# Side-chain substitutions in a minibinder for a Clostridium MarR regulator

The target is a MarR family winged helix-turn-helix transcriptional regulator from Clostridium, possibly a single domain of it.

Target sequence: MRSSKEFNEHILLGRLESKIYYEWCQKKGISYSLLQILDLLYEYPDGVEAKFISETMFIYKQTLTGLLKQLHNNGYIKTEKDIIDKRRKLISLTDKGTIYVESILNDLYKKEDLVFNCLNDEEKITFNKLYKKIVTNLQKELGEESE

Starting binder, 94 residues: MSLVEELKEAARKGYSLQAGKLLVRLIARGASEEEVLSLIRFVAREMSEYDFQGFLSKARIVSRSALRYGYVTEEQAEAFRRLLDRVAEEAARQ

Predicted starting complex, target first:
Amino acid sequence: MRSSKEFNEHILLGRLESKIYYEWCQKKGISYSLLQILDLLYEYPDGVEAKFISETMFIYKQTLTGLLKQLHNNGYIKTEKDIIDKRRKLISLTDKGTIYVESILNDLYKKEDLVFNCLNDEEKITFNKLYKKIVTNLQKELGEESE
Amino acid sequence: MSLVEELKEAARKGYSLQAGKLLVRLIARGASEEEVLSLIRFVAREMSEYDFQGFLSKARIVSRSALRYGYVTEEQAEAFRRLLDRVAEEAARQ
């Protein structure tokens, strides 16, 4: 068990948060990994490379390939050659994929905004500042040892 | 369903990206500036402020992508940008 009562509570809250998202995904019939891919493609509607997705989400290439194949087979994504560098293939949402993503995520985004608004403007800034401080130090302590 | 009706449905549902895509498609098919302006104003009235800001952001990206890939002309993309800015300014004064 961790020595800090406050940090242990932080970890338990993180587990609860994950459970809430996983249960929400189950209700929508999607995996959390699929949710993350859809969210990223929605953010970049002009297209991204598969490498960008795997690096941004820290997902193994084999797992990403399977999820992209699923999305392609359902008609939700398309792949086009980059007009600037035609050796590169860009992945983006089709119209069917866009409707699908918005039918799932539009309500989620609005609910997430409502949740975050339980904090006032100063609390939002402070929360993100403190959370960034923790994440930065996690990268320092855990990332540096992986060398 | 016509593209105009699909656009209006997307606006009513707050589907910012799909609304942007459909509007750019209408422009590519030769919709007049008057029709485009009317539709942007419809989107502004139907969407929450949050969804409308998302629509403005997504429509600008889709328009630049459409220009880059040759789906619209420079003249069409510039006219659209001007109309989006106009309605954005109108909405900000509310």

Every structure and binding outcome here is computed rather than measured.

The binder meets the target mainly through helices 2 and 4. Where helix 2 begins, the backbone of binder residues S16, L17 and Q18 hydrogen-bonds to target E102. Further along, binder K21 and R25 pair with target D95. Helix 4 stretches from target K110 and D113, past Y42 and P45, to the loop holding I83. Each variant is made from, and compared with, the best design so far, called the incumbent.

## Y15N

What happens when asparagine replaces binder Y15?

By the model, Y15N is far less likely to bind. The tyrosine, in the loop before helix 2, lies against target E102 and S103, whereas the variant has no reliable placement. Asparagine is probably too small to cover that stretch of helix.

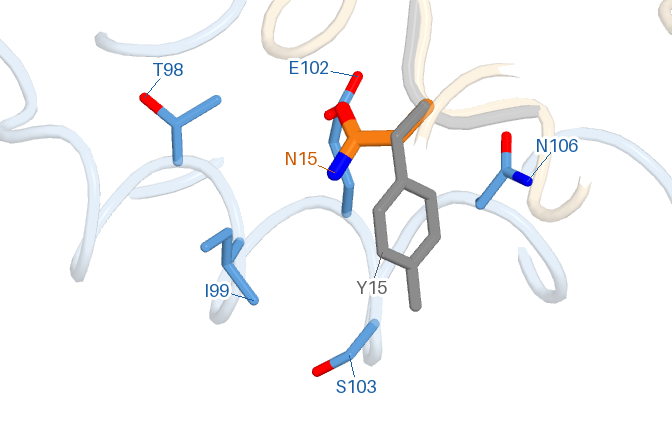
Y15N overlaid on the earlier pose near target E102 and S103, with the old side chain gray, the new one orange and target residues blue. In every panel, a dashed line is a polar contact in that particular model; the discussion ignores those that don't recur across predictions.

## L17W

How does tryptophan fare at binder position 17?

L17W makes binding much less likely in the model. The leucine nestles among target Y42, P45 and T98, and with tryptophan no convincing complex forms. The bulky ring may crowd this site and pull the backbone away from target E102.

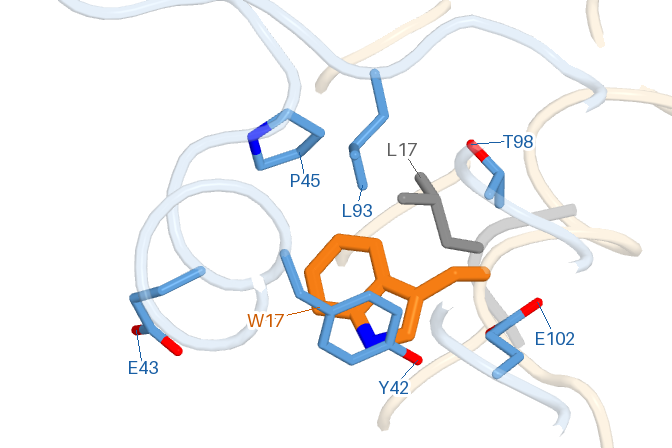
L17W overlaid on the earlier pose, beside target Y42, P45 and T98.

## R68K

Can lysine stand in for binder R68?

The predicted chance of binding falls sharply with R68K. On helix 4, the arginine pairs with target D82 and rests on I83 and I84; the variant's position is uncertain. Lysine keeps the charge, so arginine's reach or flat guanidinium group may matter.

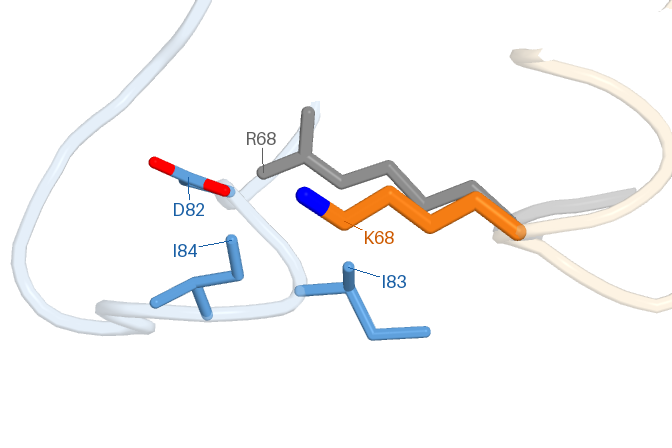
R68K overlaid on the earlier pose, beside target D82, I83 and I84.

## Q18K

What does lysine do in place of binder Q18?

The model finds Q18K far less likely to bind. Glutamine contacts target I99 while its backbone bonds to E102, but the lysine variant has no dependable pose. Despite the acids nearby, a neutral side chain may sit better against the nonpolar I99.

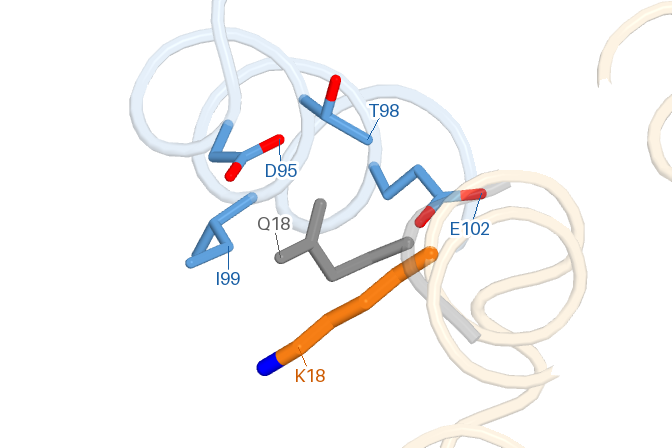
Q18K with target D95, T98, I99 and E102.

## Y69R

What follows when binder Y69 becomes arginine?

Y69R is far more likely to bind, by the model, and becomes the incumbent. Like tyrosine, the arginine leans on target I83, but it adds a salt bridge to E80, while binder R68 loses contact with I83. A long, charge-tipped chain seems to suit this mix of nonpolar and acidic surface.

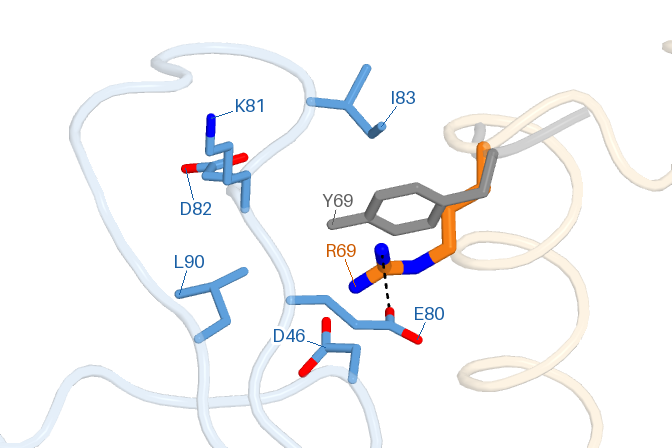
Y69R with target D46, E80, D82 and I83.

## G54R

What does arginine do at binder G54?

Binding becomes more likely in the model, so G54R joins Y69R in the incumbent. The glycine, in helix 4, makes no lasting target contact, whereas arginine reaches target Y42 and Y109. It plausibly fills a gap, and its guanidinium is well suited to aromatic rings.

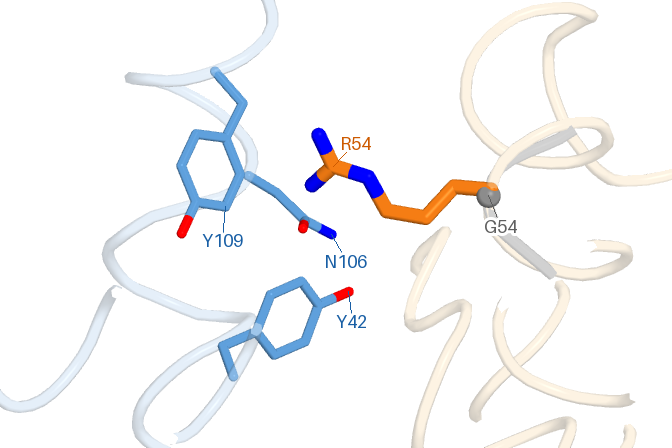
G54R with target Y42, N106 and Y109.

## Y50F

Does the hydroxyl of binder Y50 matter?

Y50F is about as likely to bind as the incumbent, by the model, and is not kept. In this background, both rings lie against target Y109, K110 and D113, suggesting that the hydroxyl adds little.

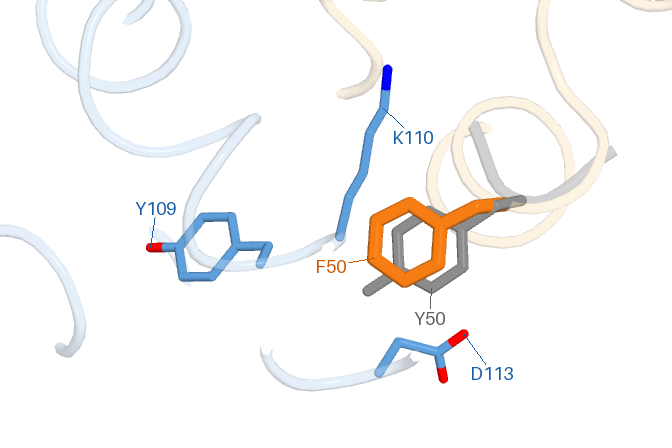
Y50F with target Y109, K110 and D113.

## L17I

Can isoleucine replace binder L17?

The model rates L17I much less likely to bind. Leucine's fit among target Y42, P45 and T98 gives way to an unresolved pose. Isoleucine is the same size but branches nearer the backbone, so this site appears to select for shape.

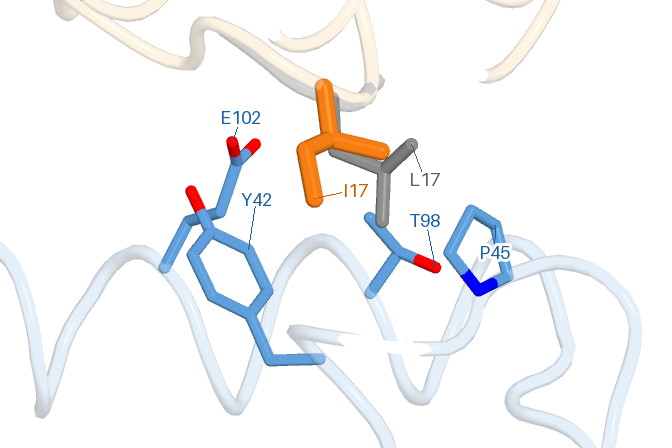
L17I with target Y42, P45, T98 and E102.

## S16E

What comes of glutamate at binder S16?

With S16E, modelled binding is far less likely. The backbone bond to target E102 survives and the glutamate gains a hydrogen bond to target Y42, but its charge sits close to E102. Binder R54 also loses both target tyrosines. Repulsion and lost packing probably outweigh the new bond.

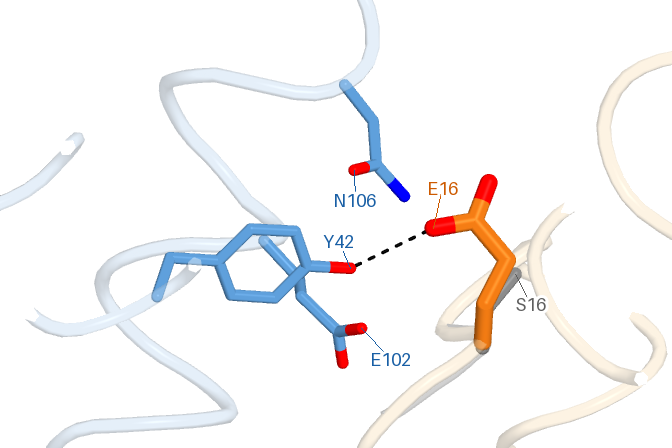
S16E with target Y42, E102 and N106.

## G14I, Y15E and Y50H

How do G14I, Y15E and Y50H act together?

This variant is far less likely to bind, by the model. No trustworthy pose remains to preserve binder G14's backbone bond to target N106, or the packing of either tyrosine. Glutamate near target E102 could be repelled, but no substitution can be singled out.

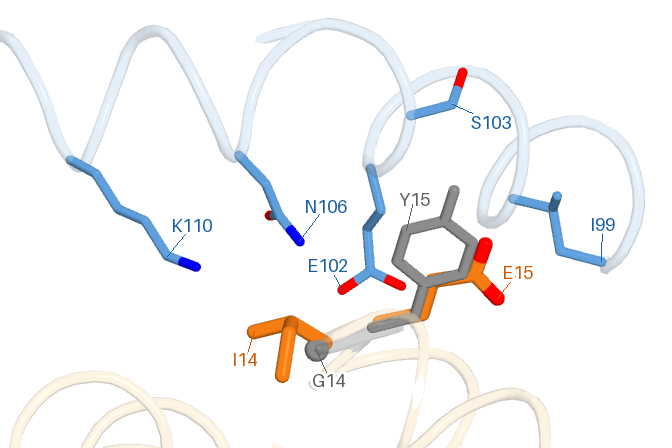
G14I and Y15E overlaid on the earlier pose, near target E102, S103 and N106.

## Y50F, Q53R and S63G

What happens when Y50F comes with Q53R and S63G?

The combination is more likely to bind in the model, and all three enter the incumbent. Binder F50 retains the tyrosine's contacts with target Y109, K110 and D113, while helix 4 positions 53 and 63 make no consistent target contact before or after. Since Y50F alone is neutral, the gain presumably involves the other substitutions, though the contacts do not explain it.

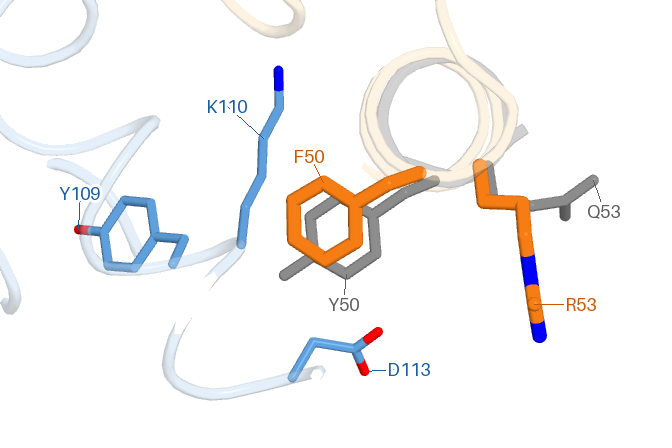
Y50F and Q53R with target Y109, K110 and D113.

## Y15E, Q18A and E46N

What is the effect of Y15E, Q18A and E46N?

Predicted binding becomes much less likely, and the complex cannot be placed with confidence. In the incumbent, binder Y15 and Q18 both cover target I99, while E46 in helix 3 has no persistent target contact. Losing that cover is a plausible cause, though untested separately.

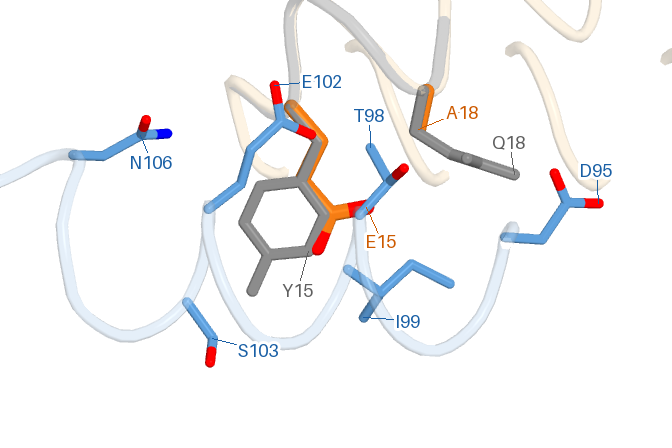
Y15E and Q18A overlaid on the earlier pose, near target D95, I99 and E102.

## Q18N, F50E and V62L

How does the binder respond to Q18N, F50E and V62L?

It is far less likely to bind, according to the model. The shorter N18 keeps its backbone bond to target E102 but no longer reaches D95 or I99. Binder E50 trades ring packing for a like charge near target D113, and binder D51 loses its salt bridge to K110. Binder L62, where valine had no regular contact, only grazes target P45. Several of these changes could contribute.

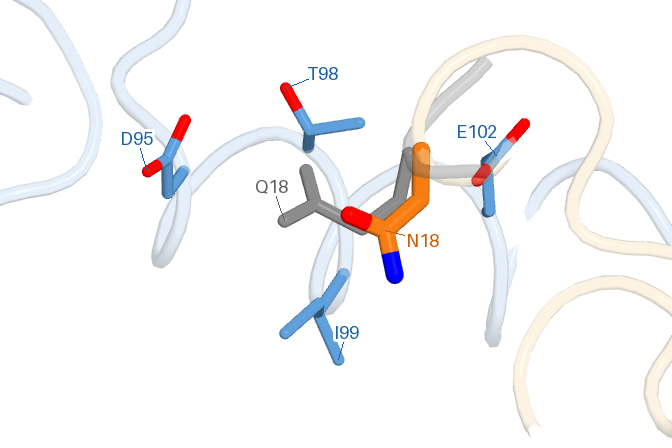
Q18N with target D95, T98, I99 and E102.

## R54W

Can tryptophan take over from binder R54?

R54W greatly lowers the modelled chance of binding. Tryptophan touches target Y42 but not Y109, and binder K21's salt bridge to target D95 disappears. The rigid ring seems unable to span both tyrosines as arginine does.

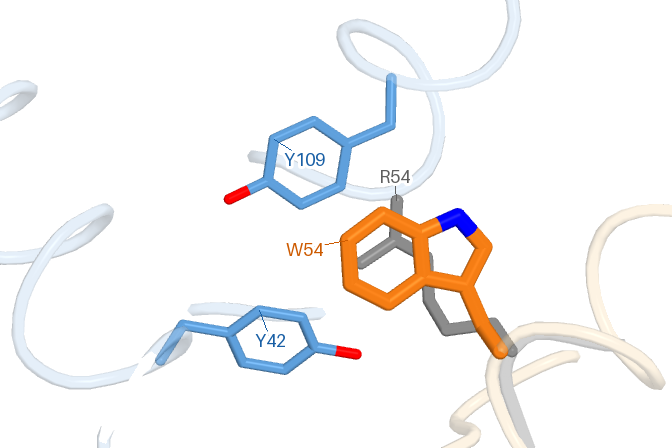
R54W with target Y42 and Y109.

## Y15K, R25Q and I61V

What do Y15K, R25Q and I61V do jointly?

By the model, this variant is much less likely to bind. It adopts a different pose, in which binder K15 lacks the tyrosine's contacts, Q25 brushes target I83 and I84 instead of pairing with D95, and V61 meets target Y44 instead of P45. Losing several anchors together may let the binder shift.

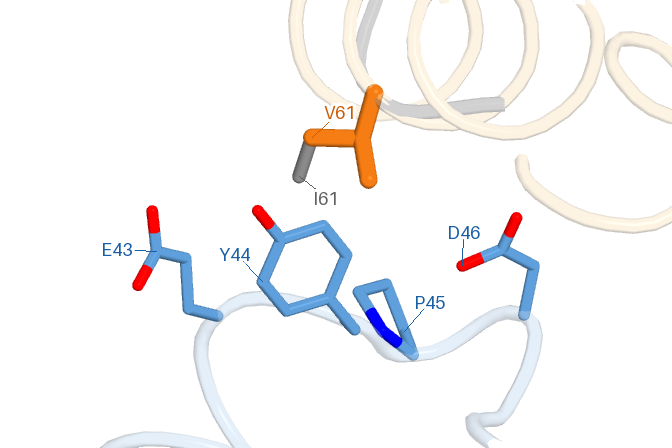
I61V near target Y44 and P45, with the old binder overlaid on the new pose.

## Y15N, R25D and F50N

Where do Y15N, R25D and F50N leave the design?

They leave it far less likely to bind in the model, and without a credible pose. The binder gives up rings against target I99 and Y109, and an acid replaces a partner of target D95. Y15N alone is damaging in the starting design, so it may suffice here.

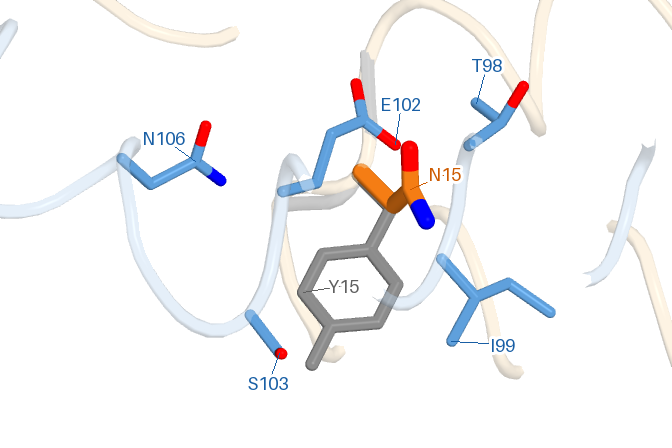
Y15N overlaid on the earlier pose, near target I99, E102 and S103.

## Y15F, L17M and S48A

What results from Y15F, L17M and S48A?

The model judges the variant far less likely to bind. Yet binder F15 and M17 keep their predecessors' contacts, A48 sheds only a faint touch on target K110, and binder K58 gains a salt bridge to target E43. The contacts leave the drop unexplained.

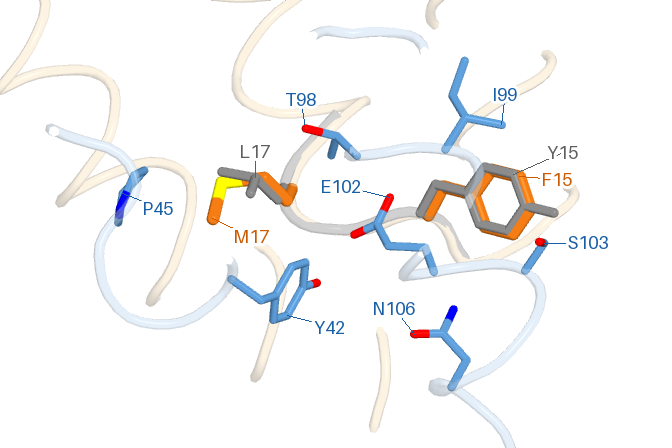
Y15F and L17M with target Y42, P45, I99 and E102.

## K21H

How does histidine serve at binder K21?

K21H is much less likely to bind, by the model. The lysine pairs with target D95 and hydrogen-bonds to T98 and the L93 backbone, while the variant finds no secure pose. Shorter and mostly uncharged, histidine probably cannot sustain that network.

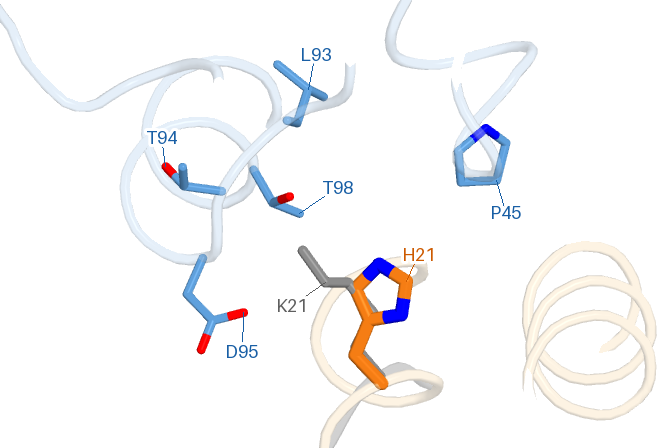
K21H overlaid on the earlier pose, beside target L93, D95 and T98.

## The resulting design

The best design carries Y50F, Q53R, G54R, S63G and Y69R, and the model finds it far more likely to bind than the start.

Final sequence: MSLVEELKEAARKGYSLQAGKLLVRLIARGASEEEVLSLIRFVAREMSEFDFRRFLSKARIVGRSALRRGYVTEEQAEAFRRLLDRVAEEAARQ

Its interface is confidently predicted. Binder S65 and R68 now engage target D46, and R69 bonds to the D46 backbone and rests on I83, so its earlier E80 salt bridge does not persist.

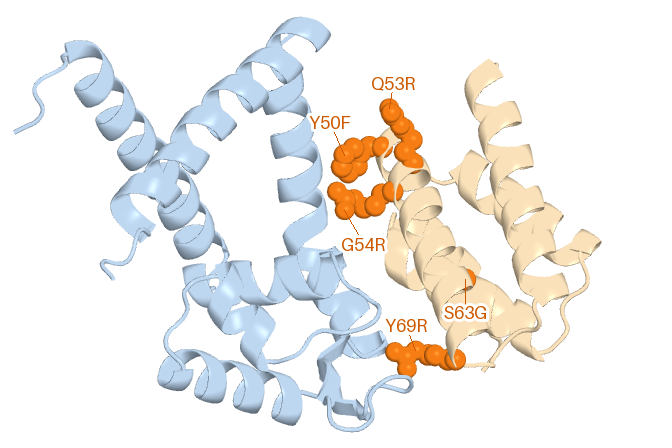
The final complex, with the target pale blue, the binder pale orange and side chains that differ from the start as orange spheres.

## What this target wants

The predictions favor a helix whose opening backbone, at binder positions 16 to 18, bonds to target E102. Around it, they favor Y15 and Q18 over target I99, leucine at 17 against target Y42, P45 and T98, and K21 and R25 facing target D95.

On helix 4, they favor tyrosine or phenylalanine at 50, arginine at 54 across target Y42 and Y109, and arginines at 68 and 69 near target D46 and I83. Binder D51, K58 and I61 complete this face against target K110, Y42 and P45.

They disfavor acids beside target E102 and possibly D113, tryptophan at 17 or 54, asparagine at 15, lysine at 18 and histidine at 21. Even the conservative L17I and R68K are predicted to make binding far less likely, so shape appears to matter alongside charge.